# Mutating a minibinder against a pyridoxamine 5'-phosphate oxidase family protein

The target was a pyridoxamine 5'-phosphate oxidase family protein from an unclassified Atopobium, possibly just one domain of it.

Target sequence: MIRKDRQIKDVMALKGLLDACNVMHIGLSSDNGDPYVVPVSFGYKWDAALPSLYFHGASVGQKSSLLVNGARVCVEFDRFIRYDELQHGITARYQSLVGYGSVDVLTSYTDKAAALSYICLHCGYKKFNPTSCESLSDVMVWRINLDHLDGKQNLRSLS

Starting binder: NSFEEVIEAFEEITDPTEESLKDMLEFVRERKEEAEAKMKNNKEAIVEYAFLDRMESDVTFMLRNGGYEFLFRGFR

All the structures and binding outcomes here came from prediction, and none was measured.

## 1. A50I/D58Y/R64M

The first variant changed the binder's third helix in three places. A50 had sat against the target's A114 and Y118, D58 had formed a salt bridge with its K15, and R64 had grazed its D47. The predicted outcome was a steep decline, so the starting design remained the running best.

The binder shifted on the target. I50 met the target's A113, A114 and P130, M64 found its A48, and Y58 had no stable partner. A branched side chain may have crowded the alanine's space, though the lost salt bridge was an equally plausible cause.

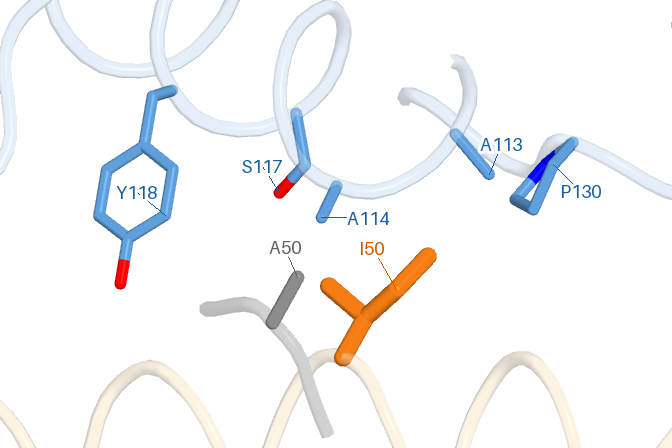
A50I near the target's A113, A114, Y118 and P130, with the old side chain gray, the new one orange and target residues blue. Only one of the repeated predictions is pictured each time, with dashes for its possible hydrogen bonds; the discussion ignores those that don't recur across predictions.

## 2. R54K/G74Q/F75Y

Binder R54 had formed a salt bridge with the target's D19, hydrogen-bonded to its Y44 and leaned on its K45, Y118 and L121, all close to the like charge of target K15. Loop residues G74 and F75 had made no lasting contact. Together the mutations strengthened the predicted interaction, and this variant became the running best.

K54 gave up the salt bridge but kept a hydrogen bond to the target's Y44 backbone and the packing against Y118 and L121. Y75 also settled on target L121, while Q74 brushed its K15, D19 and H122. The new loop contacts may have outweighed what the arginine had offered, but no mutation was tested alone.

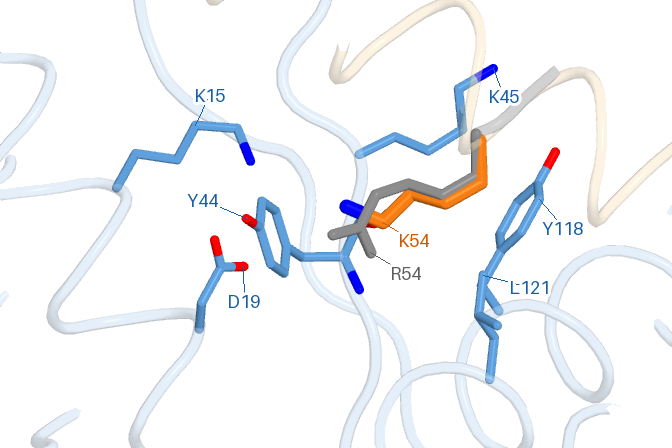
R54K among the target's K15, D19, Y44, Y118 and L121.

## 3. V47I/R73P

In the running best, V47 rested on the target's N129 and P130, and R73 donated a hydrogen bond to the backbone of target D19. This variant probably bound about equally well, by prediction, and was not kept.

I47 touched the target's A113, F128 and P130, binder A50 lost target Y118, and P73 made no regular contact. The arginine's hydrogen bond looked dispensable, unless the isoleucine made up for it.

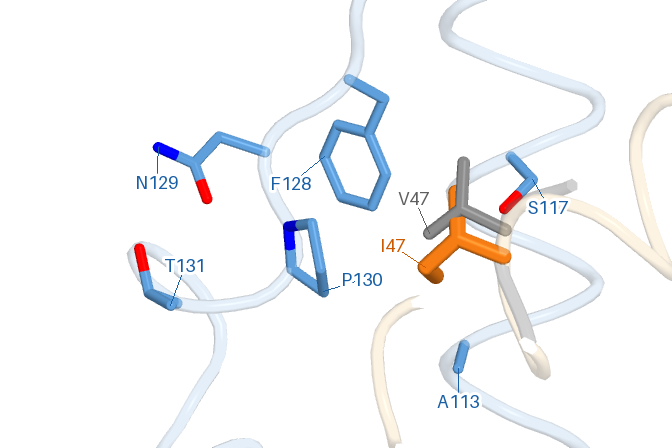
V47I beside the target's A113, F128, N129 and P130.

## 4. K43Q/F51V/D58W

These mutations replaced K43, which lay against the target's Y109; F51, which covered its S117, L121 and K126; and D58, the partner of its K15. The result was a large drop in predicted binding, and the variant was discarded.

The binder could no longer be placed reliably, leaving no new contacts to interpret. Shrinking a broad hydrophobic ring and replacing a paired charge with tryptophan could each have been costly.

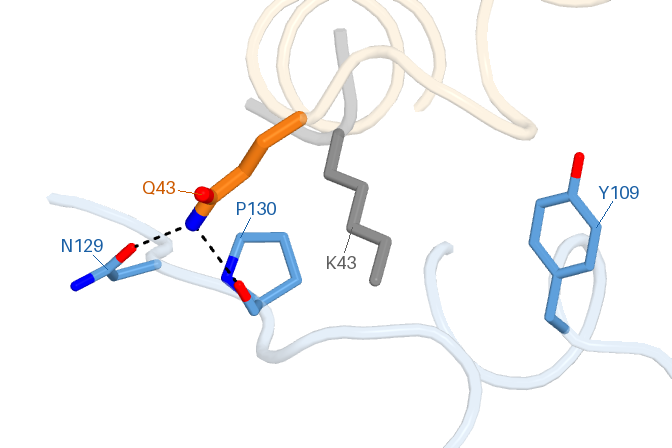
K43Q with the target's Y109, N129 and P130.

## 5. I46A/V47I

Binder I46 had leaned on the target's Y109, and its neighbor V47 on the target's N129 and P130. Mutating the pair greatly weakened the modelled interaction, and the running best stood.

A46 fell out of contact, I47 met the target's F128 and P130, and binder F51 slid from target L121 and K126 toward F128. Since V47I had been tolerated in variant 3, the likelier culprit was I46A, which removed a hydrophobic support for this end of the helix.

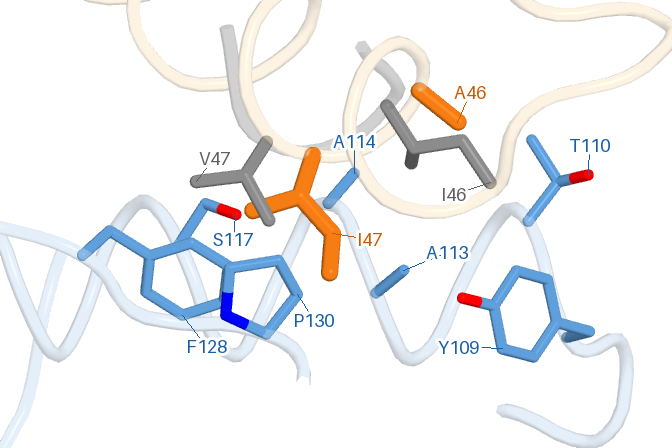
I46A and V47I facing the target's Y109, A113, F128 and P130.

## 6. K54F/F70M

K54 had reached past the target's Y118 and L121 to the backbone of its Y44, while F70 had lain over its M12, K15 and G16. This variant was predicted to bind worse and was set aside.

F54 fitted against the target's Y44, K45, Y118 and L121, but its ring could not donate the hydrogen bond, and binder D53 lost its own bond to target Y118. M70 retained only target M12 and G16. Extra hydrophobic contact may have been a poor trade for those polar links.

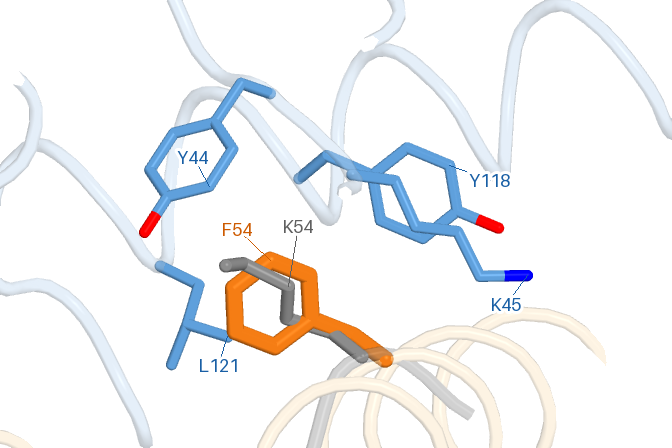
K54F against the target's Y44, K45, Y118 and L121.

## 7. F51E/F70A

Here two phenylalanines were exchanged: F51, on the target's S117, L121 and K126, and F70, on its M12, K15 and G16. Predicted binding declined, and neither mutation was carried forward.

E51 touched only target L121 and formed no salt bridge with K126, while A70 lost contact altogether. Binder K54 also let go of the target's Y44 backbone. Both rings had probably been useful for burying nonpolar surface, which includes the stems of lysines.

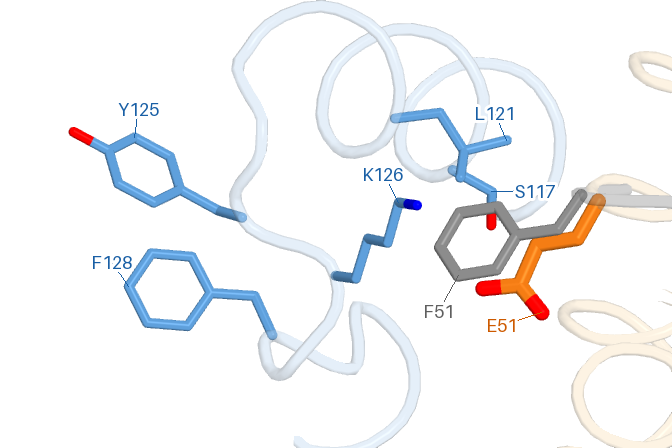
F51E near the target's S117, L121 and K126.

## 8. K43M/R73H/Q74K

K43 had rested on the target's Y109, R73 had bonded to its D19 backbone, and Q74 had skimmed its K15, D19 and H122. These mutations left the predicted interaction essentially alone, so the running best was retained.

M43 moved to the target's P130 and L136, binder I46 lost target Y109, H73 had no consistent partner, and K74 stayed peripheral. Once again, the hydrogen bond from position 73 seemed expendable.

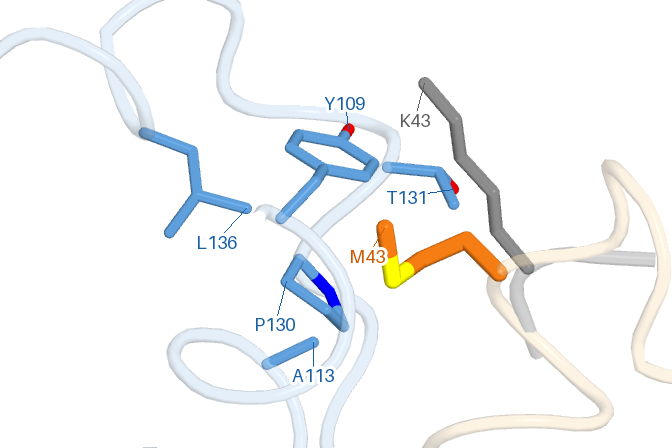
M43, from the K43M mutation, with the target's Y109, P130 and L136.

## 9. E4W/M39N/F61D

E4 and M39 had only grazed the target's K127 and T110, respectively, whereas F61 had nestled among its V11, M12, K15 and W46. The variant was expected to bind far worse and was dropped.

No trustworthy binding arrangement emerged. I suspect F61D, because it put a small, charged group on a mostly hydrophobic patch, but the other mutations could not be excluded.

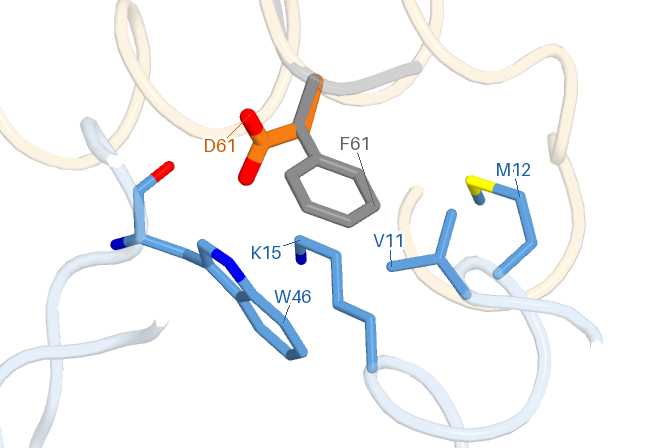
F61D laid onto the earlier design's pose, with the target's V11, M12, K15 and W46.

## 10. F3L/A50G/F61L

Three side chains were trimmed: F3 against the target's K126, A50 against its A114 and Y118, and F61 in the patch around its M12 and W46. The computed outcome was a decline, leaving the running best in place.

L3 and G50 kept only glancing contacts. L61 still reached the target's V11, K15 and W46 but missed M12. Thinner packing was the likely cost, and glycine may also have loosened the helix.

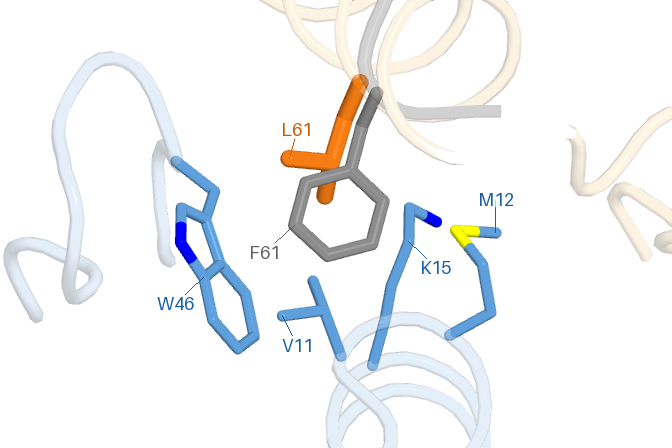
F61L among the target's V11, M12, K15 and W46.

## 11. F61P/Y75F

This variant altered F61, on the target's V11, M12, K15 and W46, and reverted Y75, on its L121, to phenylalanine. The pair sharply weakened the predicted interaction and was rejected.

The binder had no dependable position on the target. Phenylalanine at 75 had been compatible with docking in the starting design, which pointed to the proline: it removed the ring at 61 and probably disrupted the helix.

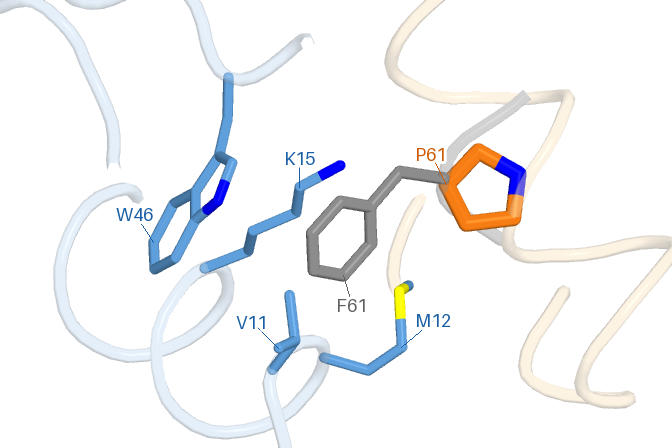
F61P with the target's V11, M12, K15 and W46.

## 12. D58G/F61L/N65Y

D58 had paired with the target's K15, F61 had occupied the adjoining hydrophobic patch, and N65 had touched its V11 and M12. The variant probably bound much worse, going by the prediction, and was not adopted.

Its placement was too uncertain to read contacts from. F61L had still allowed docking in variant 10, so losing the salt bridge, putting glycine in the helix or adding bulk at 65 presumably compounded the damage.

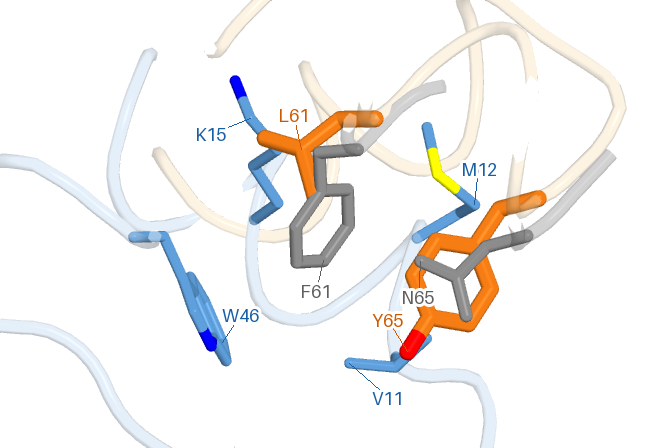
F61L and N65Y laid onto the earlier design's pose, beside the target's V11, M12, K15 and W46.

## 13. G67M/L71K

Both mutations fell in the binder's C-terminal loop, where G67 had just brushed the target's M12 and L71 had had no persistent contact. The predicted outcome was an improvement, making this the new running best.

M67 now lay against target M12, plausibly extending the hydrophobic cover beside binder F61, while K71 remained unengaged. Farther away, binder E4 gained a salt bridge with target K126, and binder I46 added target A113 and A114. The local contacts did not explain those distant gains, and neither mutation could be credited alone.

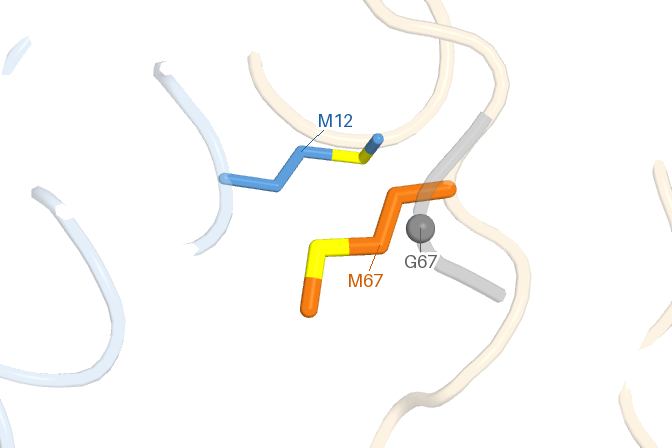
G67M next to the target's M12.

## 14. V47I/A50G

In the new running best, V47 touched the target's P130, and A50 its A114 and Y118. Changing both weakened the modelled interaction, so they stayed as they were.

I47 moved to target A113 and made a backbone hydrogen bond to target S117, while G50 hardly reached its neighbors. The binder's E4 salt bridge was lost, as was the contact of I46 with target A114. Given the earlier tolerance of V47I, the missing methyl group at 50 was the better suspect.

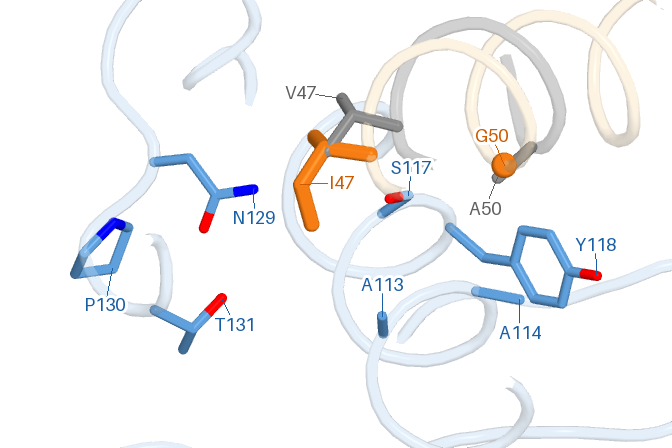
V47I and A50G facing the target's A113, A114, S117, Y118 and P130.

## 15. E4R/R64D

E4 had been paired with the target's K126, and R64 had hydrogen-bonded to its W46 backbone. With both charges reversed, the variant was expected to bind worse and was passed over.

Neither new residue held a contact, and binder I46 lost target A113 and A114. Electrostatics offered a likely reason, since R4 would be repelled by target K126, and D64 by target D47.

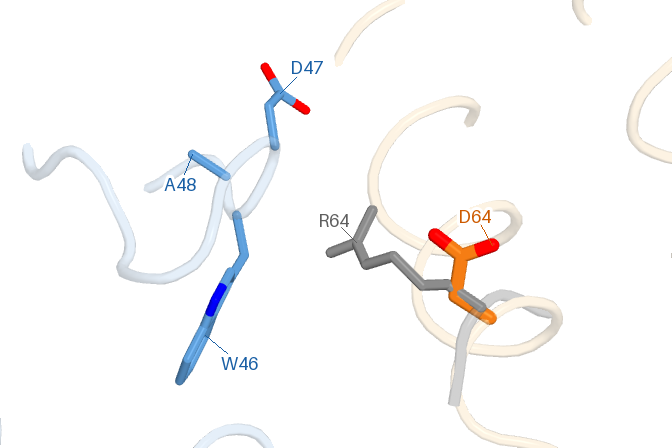
R64D near the target's W46, D47 and A48.

## 16. I7L/M39R

I7 had made no sustained contact with the target, and M39 had merely skimmed its T110. The outcome for predicted binding was a decline, and the running best was unchanged.

L7 reached target K126, while R39 still only grazed target T110. Binder E4 lost its salt bridge to that same lysine, and binder I46 lost target A113 and A114. The mutations may have disturbed how the binder's helices sat together, though the contacts did not establish that.

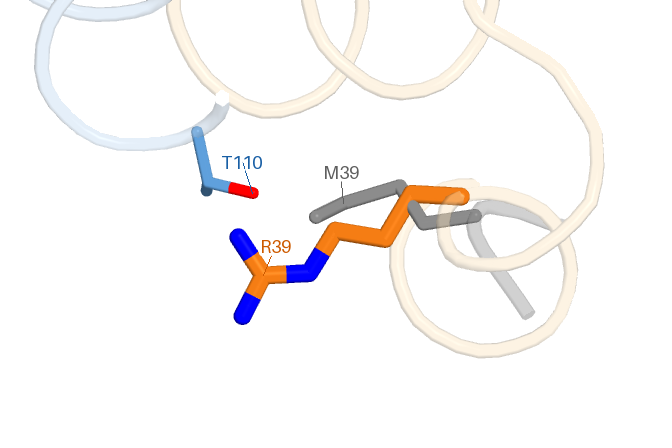
M39R beside the target's T110.

## The best design and what the target wants

The best design overall was variant 13, carrying R54K/G67M/L71K/G74Q/F75Y. It was predicted to bind better than the start, with a confidently modelled interface.

Final binder: NSFEEVIEAFEEITDPTEESLKDMLEFVRERKEEAEAKMKNNKEAIVEYAFLDKMESDVTFMLRNGMYEFKFRQYR

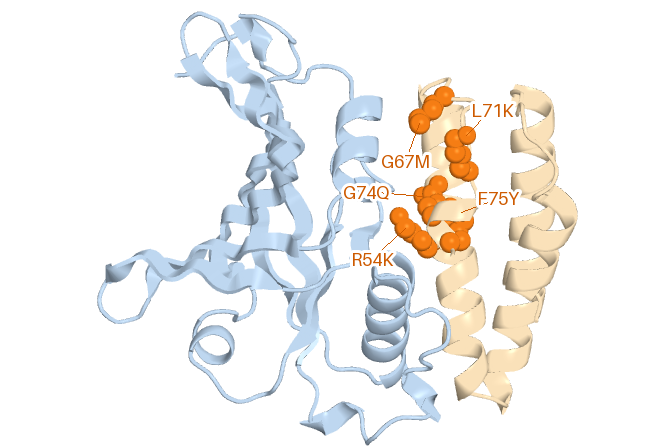
The whole final complex, with the target pale blue, the binder pale orange and side chains that differ from the start as orange spheres.

The predictions favored a third helix with well-fitted hydrophobic side chains: I46 against the target's Y109, A113 and A114, a compact A50 against its A114 and Y118, F51 over its L121 and K126, and F61 among its V11, M12, K15 and W46. In the loop, the favored designs had M67 on target M12 and Y75 on target L121.

Around that packing, the predictions favored complementary polar groups. Binder E4, D53 and D58 paired with target K126, K45 and K15, respectively, while binder K54, S57 and R64 donated hydrogen bonds to the target backbone at Y44 and W46. Binder positions 43, 73 and 74 looked more forgiving, and isoleucine at 47 was tolerated in one setting.

The predictions argued against shrinking I46 or the phenylalanines at 51, 61 and 70, replacing D58, reversing the charges at 4 and 64, or putting glycine or proline into the third helix. Because every variant combined mutations, each preference for a single position remained an inference.